# Editing a minibinder against phosphoribosylglycinamide formyltransferase

The target is phosphoribosylglycinamide formyltransferase from Pseudomonadota.

Target sequence: MQKKRTAILISGRGSNMAALLAAAQAPDFPAEIALVISNRADAGGLAVAEAAGVPTLVLNHRDFSDRIAFDAALDAHMRIEGIEIVCLAGFMRILTPWLVQRWHNRMVNVHPSLLPSFKGLDTHARALEAGVRFHGCTVHLVRAEMDDGPIVFQAVVPVLADDTPDSLAARVLAQEHVIYPAGLALLAAGRLTVEDERAVIADAEMPDQVLISPHV

Starting binder sequence: GFYVETNNPENAYVYPNGGYNAQFESEDDDLFFVYKEGDKIVIQYYDDDEETSKTFVFDADVDFEFEFTNDDGDYLYVKLEDGDLYVTFLEAK

A model of the two together, with the target as the first chain:
Amino acid sequence: MQKKRTAILISGRGSNMAALLAAAQAPDFPAEIALVISNRADAGGLAVAEAAGVPTLVLNHRDFSDRIAFDAALDAHMRIEGIEIVCLAGFMRILTPWLVQRWHNRMVNVHPSLLPSFKGLDTHARALEAGVRFHGCTVHLVRAEMDDGPIVFQAVVPVLADDTPDSLAARVLAQEHVIYPAGLALLAAGRLTVEDERAVIADAEMPDQVLISPHV
Amino acid sequence: GFYVETNNPENAYVYPNGGYNAQFESEDDDLFFVYKEGDKIVIQYYDDDEETSKTFVFDADVDFEFEFTNDDGDYLYVKLEDGDLYVTFLEAK
Repeated sequence: MQKKRTAILISGRGSNMAALLAAAQAPDFPAEIALVISNRADAGGLAVAEAAGVPTLVLNHRDFSDRIAFDAALDAHMRIEGIEIVCLAGFMRILTPWLVQRWHNRMVNVHPSLLPSFKGLDTHARALEAGVRFHGCTVHLVRAEMDDGPIVFQAVVPVLADDTPDSLAARVLAQEHVIYPAGLALLAAGRLTVEDERAVIADAEMPDQVLISPHV
Repeated sequence: GFYVETNNPENAYVYPNGGYNAQFESEDDDLFFVYKEGDKIVIQYYDDDEETSKTFVFDADVDFEFEFTNDDGDYLYVKLEDGDLYVTFLEAK
């Protein structure tokens, strides 16, 4: 089966992009990272992509007359490169509903919470303030509304007694680097379908352990 | 109800279905979010140049007023009054 050509959109350092690039080096990984696009010329992830031999493109929205024109250029560049899947990796532009619809069920994101809990920003600090015992991250298909869409993967981490936002973020980020490549692989391999706005994964095995925190 | 006013509607996204959700992007790529999450109203600001964020959280059943201005003079005003949420975003010129 031919690999699915994938674009990654970034605005910054792109540690999740780096994890996707590393996973895509495996010969049997079903996706090929064919393009990295940044809206910022100073995004640190561009150098990482170039070092990996992946083409890069900078598209500054200020070079376009409006948001629709920018999104249309983004779409056009991806289509010219034969892109089939789009991964968001710290892309800090609000996407138009038009762009999201053109890439319906072909655009994925990872969010640093157990969606639908803690949408938006500062999820680790908000999780700590809320006193949850478990936190985590979610891979989902993108929809127009913020941090919404069919859930593909979730990874759970414990919240520890002495956690700071930084220590919790690092624990969650390690799992983002695991589930994001796995989620891309499912989509690229054709194992993911959407029924009634729910992700259905062929041949998935559900976990058989429960988690309880704290231990007493 | 949910009421949104802005001097730049082309960069505003309002999602009335499923709850209160308004999103604004300034000309300098700063992001402003106002949304309901459970029994809370969450207000967030992302400074694109510094790559930092601020979060403000209010009870959705207690009246409040909130205002915020970034370094560029972009202004966000949020008021909850008798169950009605009012949001005003004014981008500096």

All structures and binding effects described here are computed predictions, not laboratory measurements.

## 1. L31->I

What happens when L31->I is made in strand 4 of the starting binder?

Prediction: The mutant is predicted to bind worse, so the starting design remains the incumbent, the best design so far. Leucine rests against the target's M92 and I94, whereas isoleucine reaches only I94. A few contacts form elsewhere, but binder E25 loses a hydrogen bond and binder D28 a salt bridge. Isoleucine branches closer to the backbone, a shape that may fit this hydrophobic patch less well.

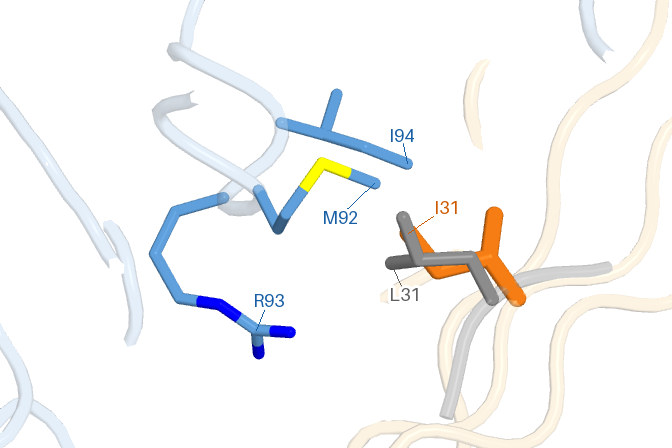
L31->I, with the old side chain in gray, the new one in orange and target residues M92, R93 and I94 in blue. Throughout, dashed lines are the polar contacts of just the one model drawn; some don't hold up in repeat predictions, and the text doesn't count them.

## 2. F24->K/Y46->I

How does the binder fare with F24->K in strand 3 and Y46->I in strand 5?

Prediction: It is predicted to bind far worse, and both edits are dropped. Position 24 only grazes target I94 with either side chain. Binder Y46 spans the target's M92 and L121, but the smaller isoleucine keeps only L121. Among other losses, binder F33 comes away from target L121. Weakened hydrophobic packing is a likely cause, though the lysine could also unsettle the binder's fold.

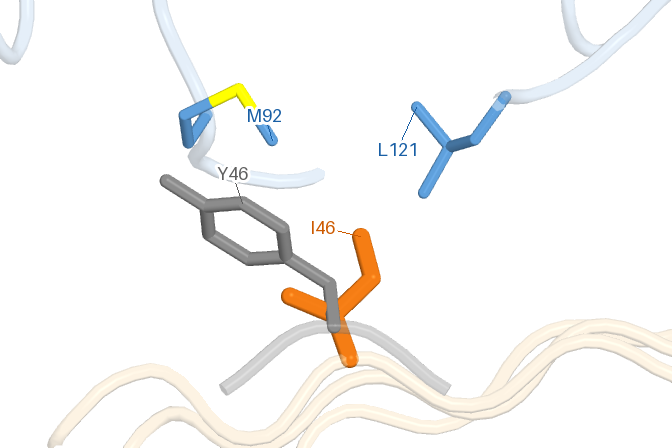
Y46->I beside target residues M92 and L121.

## 3. V42->E/K54->N

What comes of pairing V42->E in binder strand 5 with K54->N in strand 6?

Prediction: The pair is predicted to bind worse, and the incumbent stays. Glutamate forms a salt bridge with target R126, which valine hardly reached, while position 54 remains at the fringe of target D122. Meanwhile, binder E37 loses its hydrogen bond to the backbone of target K119. Since E37 already pairs with R126, a second acid may compete with it more than it helps.

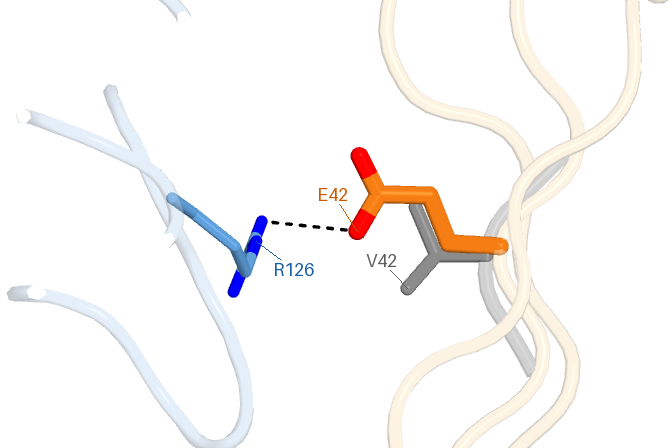
V42->E beside target residue R126.

## 4. Y13->N/L31->Y

What if the binder gives up a tyrosine in strand 2 and gains one in strand 4, through Y13->N/L31->Y?

Prediction: This mutant is predicted to bind worse and is set aside. Binder Y13 lies against the target's R67, I94, T96 and P97. Asparagine forfeits that packing, although it still hydrogen-bonds to R67 and adds a bond to the backbone of target L95. The new Y31 keeps leucine's contacts and bonds to the backbone of target M92. Binder N11 and E25 lose their polar links to R67, so disruption around that arginine may outweigh the new bonds.

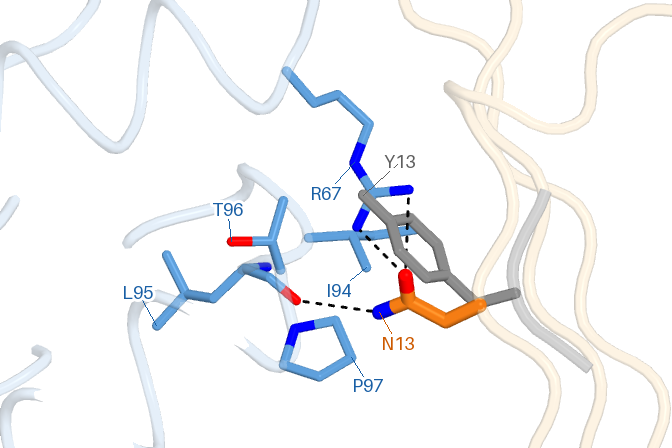
Y13->N among target residues R67, I94, L95, T96 and P97.

## 5. E65->T

What does E65->T do in strand 7 of the binder?

Prediction: Binding is predicted to stay about the same, and the edit is not kept. Neither glutamate nor threonine makes lasting contact with the target, which probably explains why removing this charge matters so little.

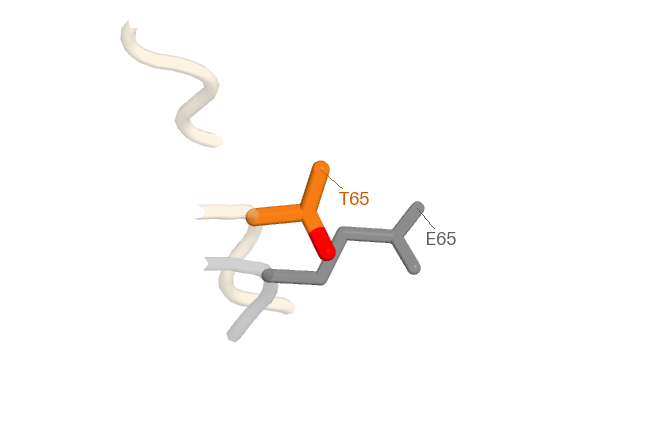
E65->T, with no target residue near enough to be drawn.

## 6. D29->Y

How does D29->Y, in binder strand 4, compare with the incumbent?

Prediction: The two are predicted to bind about equally well, so D29 stays. Aspartate hydrogen-bonds to target H61 and forms a salt bridge with target R93. Tyrosine leans on both and bonds to the H61 backbone, while binder E25 loses its bond to the backbone of target I94. The added packing may roughly repay the lost polar contacts.

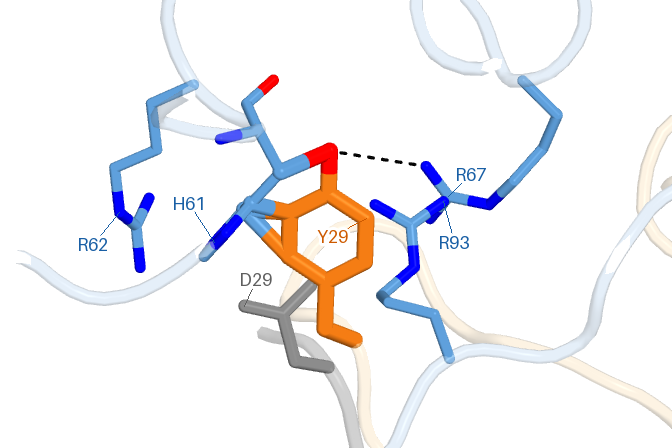
D29->Y among target residues H61, R62, R67 and R93.

## 7. Y35->F

What is the effect of Y35->F, which removes a hydroxyl from binder strand 4?

Prediction: The mutant is predicted to bind better and becomes the incumbent. Tyrosine hydrogen-bonds to the target's R126 and K119 backbone. Phenylalanine can make neither bond but still rests on target M146, which binder Q23 now touches too. A hydroxyl must shed water to enter an interface, and these bonds may not have covered that cost.

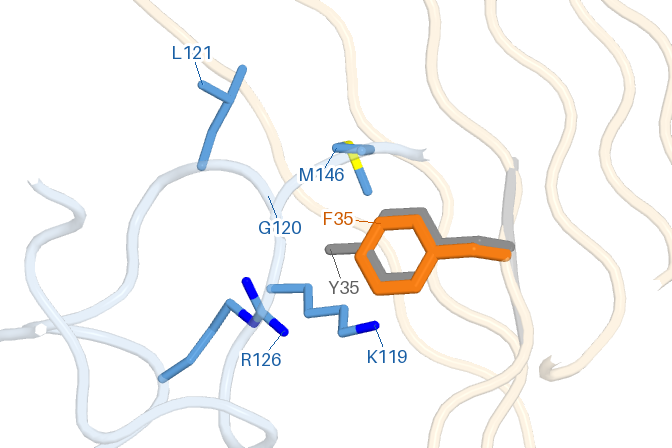
Y35->F among target residues K119, G120, L121, R126 and M146.

## 8. E27->N/E37->N

What follows when E27->N/E37->N neutralizes two binder acids, one in a loop and one in strand 4?

Prediction: Predicted binding is essentially unchanged, and neither edit is carried forward. Position 27 loses its backbone hydrogen bond to target H61. N37 gives up the salt bridge with target R126, but keeps the bonds to the target backbone at F118 and K119 and adds one at P116. The gains and losses appear to cancel.

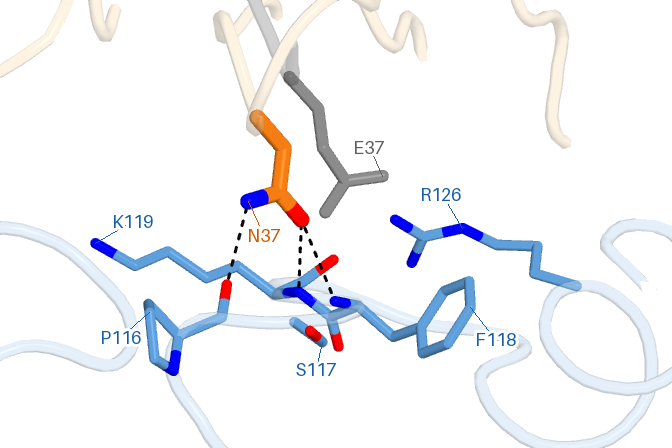
E37->N among target residues P116, S117, F118, K119 and R126.

## 9. L31->P/F33->W

How does the binder respond to L31->P/F33->W, both in strand 4?

Prediction: It is predicted to bind far worse, leaving the incumbent in place. Proline holds on to target I94 but loses M92. Tryptophan keeps phenylalanine's contacts with the target's L121 and M146 and adds I94. These modest changes hardly explain so large a drop. Proline lacks a backbone NH and may distort the strand, though the bulkier tryptophan could share the blame.

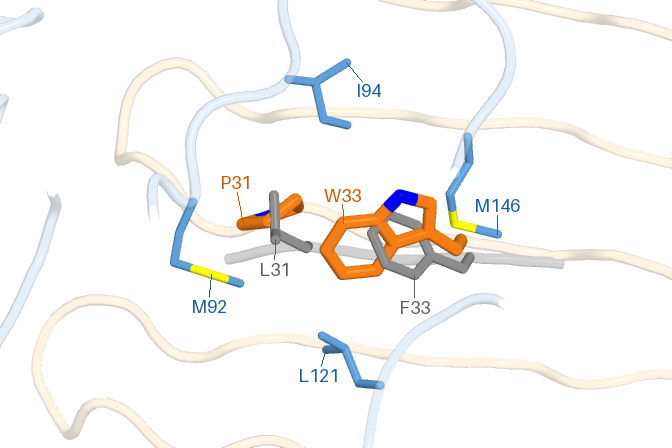
L31->P/F33->W with target residues M92, I94, L121 and M146.

## 10. N11->L/T55->N

Where do N11->L, in a binder loop, and T55->N, in strand 6, leave the design?

Prediction: With these edits it is predicted to bind worse, so both are discarded. Leucine cannot reproduce the hydrogen bond from binder N11 to target R67 and only brushes that residue. N55 settles against target R126 but lacks threonine's bond to target D122. Each edit removes a hydrogen bond to a charged partner, and either loss could matter.

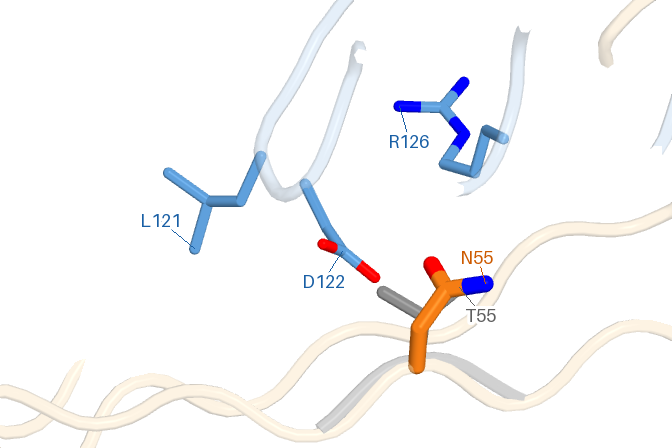
T55->N near target residues L121, D122 and R126.

## 11. E37->D/Q44->N

What happens when E37->D/Q44->N shortens side chains in binder strands 4 and 5?

Prediction: This mutant is predicted to bind better and takes over as incumbent, with F35 retained. D37 keeps the salt bridge with target R126 but lets go of the target backbone at F118 and K119. N44, like glutamine, touches target L121 and bonds to its backbone. Binder F35, V42 and T55 gain packing against the target's G120, R126 and D122, respectively. Shorter side chains may let the sheet sit closer, although neither edit can be credited alone.

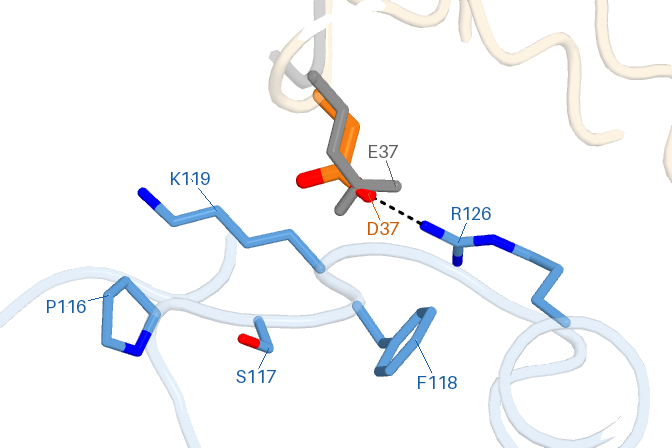
E37->D among target residues P116, S117, F118, K119 and R126.

## 12. F35->E/V42->D

What results from adding two acids to binder strands 4 and 5 with F35->E/V42->D?

Prediction: The mutant is predicted to bind far worse and is not kept. Binder F35 had nestled against the target's K119, G120 and M146, and binder V42 against R126. Salt bridges to K119 and R126 replace that packing, and the binder shifts on the target. Its D37 loses the bridge to R126, and its N11 and D48 each lose a hydrogen bond. Nonpolar contact seems more valuable here than extra charge pairs.

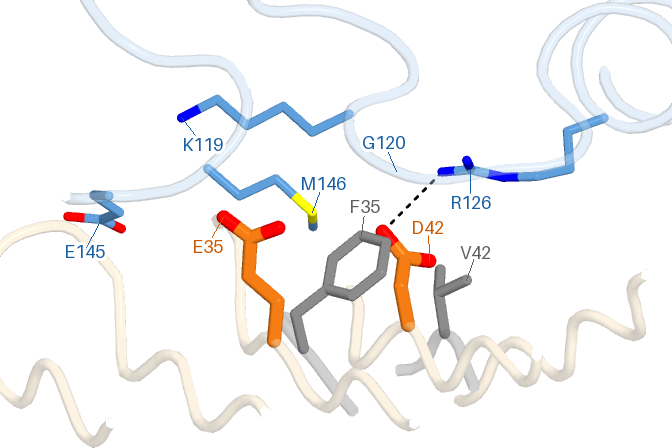
F35->E/V42->D with target residues K119, G120, R126, E145 and M146.

## 13. N11->E/D48->E

What do the binder loop edits N11->E/D48->E bring?

Prediction: The mutant is predicted to bind about as well as the incumbent, which stays. E11 replaces a hydrogen bond to target R67 with packing and a salt bridge. E48 lies along target R40, preserving aspartate's salt bridge and backbone hydrogen bond. Competition from water and the flexibility of glutamate may offset the added attraction.

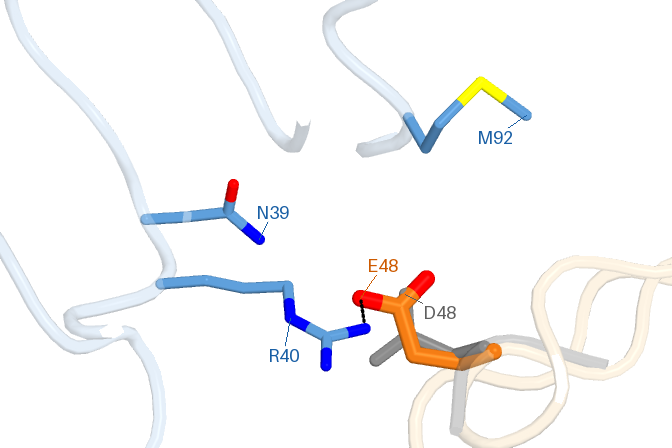
D48->E near target residues N39, R40 and M92.

## 14. F35->Y

With D37 and N44 now in the binder, what does F35->Y do in strand 4?

Prediction: The tyrosine version is predicted to bind worse, so F35 remains. Both rings contact the target's K119, G120 and M146, and the hydroxyl restores hydrogen bonds to R126 and the K119 backbone. Phenylalanine is thus favored in two backgrounds, which supports the inference that a polar group here costs more than its bonds return.

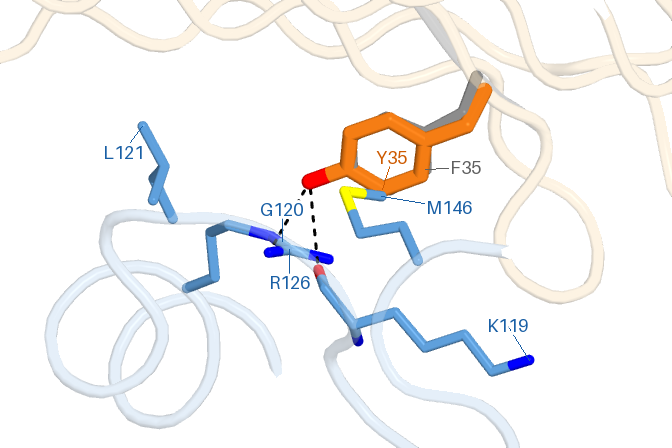
F35->Y among target residues K119, G120, L121, R126 and M146.

## 15. Y13->Q

How does Y13->Q play out in binder strand 2?

Prediction: No real change in binding is predicted, and Y13 is retained. Glutamine gives up the ring's contacts with the target's R67, T96 and P97, but still touches I94 and bonds to the L95 backbone. The ring therefore seems replaceable. The setback in mutant 4 may instead reflect asparagine's shorter reach or the accompanying L31->Y.

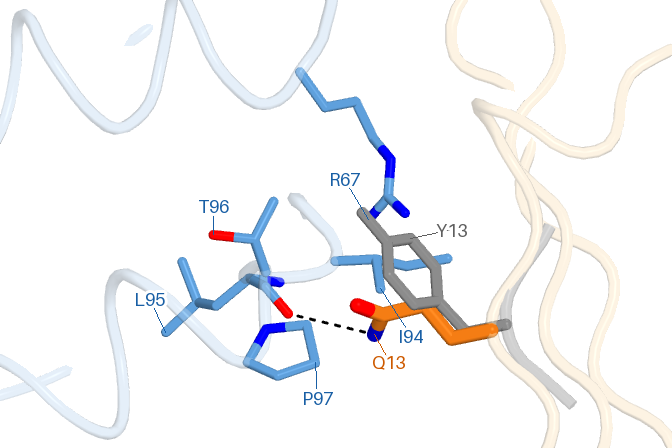
Y13->Q among target residues R67, I94, L95, T96 and P97.

## 16. E25->Q/T55->S

What is the outcome of E25->Q in binder strand 3 together with T55->S in strand 6?

Prediction: The mutant is predicted to bind better, and both edits join the incumbent. Q25 loses the salt bridges to the target's R67 and R93 but stays against both. It hydrogen-bonds to R67 and to the target backbone at M92 as well as I94. Unlike a carboxylate, an amide can both donate and accept hydrogen bonds, which may suit this stretch. S55 keeps threonine's contacts and adds a backbone bond to target D122. Elsewhere, binder E27 gains a salt bridge with target R62, while binder Y13 and S53 each lose a hydrogen bond. Either edit, or both, could be responsible.

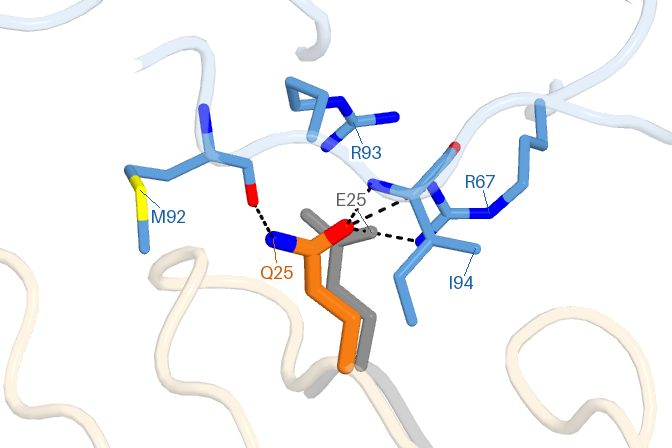
E25->Q among target residues R67, M92, R93 and I94.

## 17. D28->E/D49->Y

What happens with D28->E/D49->Y, both in binder loops?

Prediction: Binding is predicted to be much the same, and the incumbent stands. Either acid at position 28 forms a salt bridge with target R62, suggesting that length matters little there. Position 49 only skims target R40 with either side chain, and binder D48 loses its packing against that arginine.

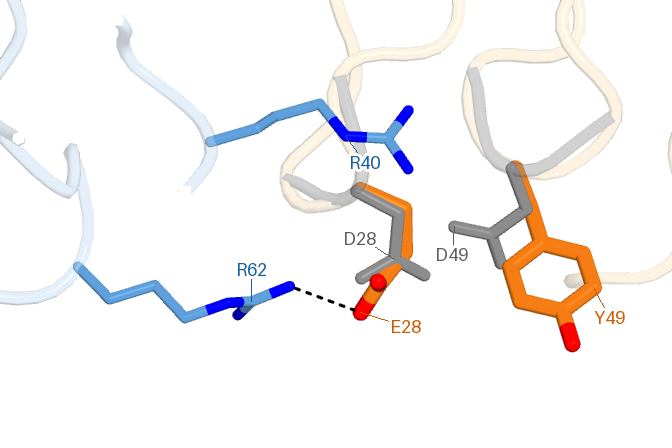
D28->E/D49->Y with target residues R40 and R62.

## Which design comes out on top?

Mutant 16 is the overall best. It carries E25->Q/Y35->F/E37->D/Q44->N/T55->S and is predicted to bind far better than the starting design, with a confidently modelled interface.

Final binder sequence: GFYVETNNPENAYVYPNGGYNAQFQSEDDDLFFVFKDGDKIVINYYDDDEETSKSFVFDADVDFEFEFTNDDGDYLYVKLEDGDLYVTFLEAK

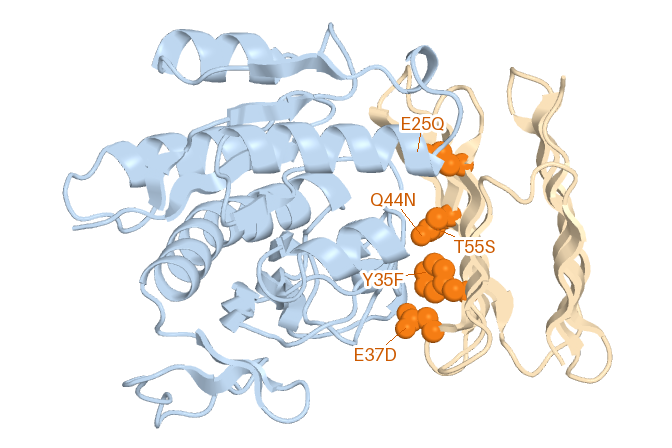
The final complex, with the target in pale blue, the binder in pale orange and side chains that differ from the start as orange spheres.

## What does this target want from a binder?

The predictions favor a sheet with a hydrophobic center. Binder L31, F33 and Y46 cover the target's M92, I94, L121 and M146, with F35 alongside. The clearest preferences, each tested by a single edit, are phenylalanine over tyrosine at 35 and leucine over isoleucine at 31.

Around that center, they favor neutral amides at binder positions 25 and 44 that bond to the target backbone, a short acid at 37 facing target R126, and a small hydroxyl residue at 55 facing target D122. These edits arrived in pairs, so their individual worth is uncertain. At the rim, binder acids at 28, 29 and 48 meet the target's R62, R93 and R40. Several swaps there, and at binder positions 11 and 13 near target R67, are tolerated without improving predicted binding.

The predictions argue against losing contact with target M92, placing proline in strand 4, putting acids at binder positions 35 and 42, and stripping hydrogen bonds from 11 and 55, though most of this evidence also comes from paired edits. An added hydrogen bond or salt bridge does not reliably improve predicted binding, especially when it displaces close nonpolar packing.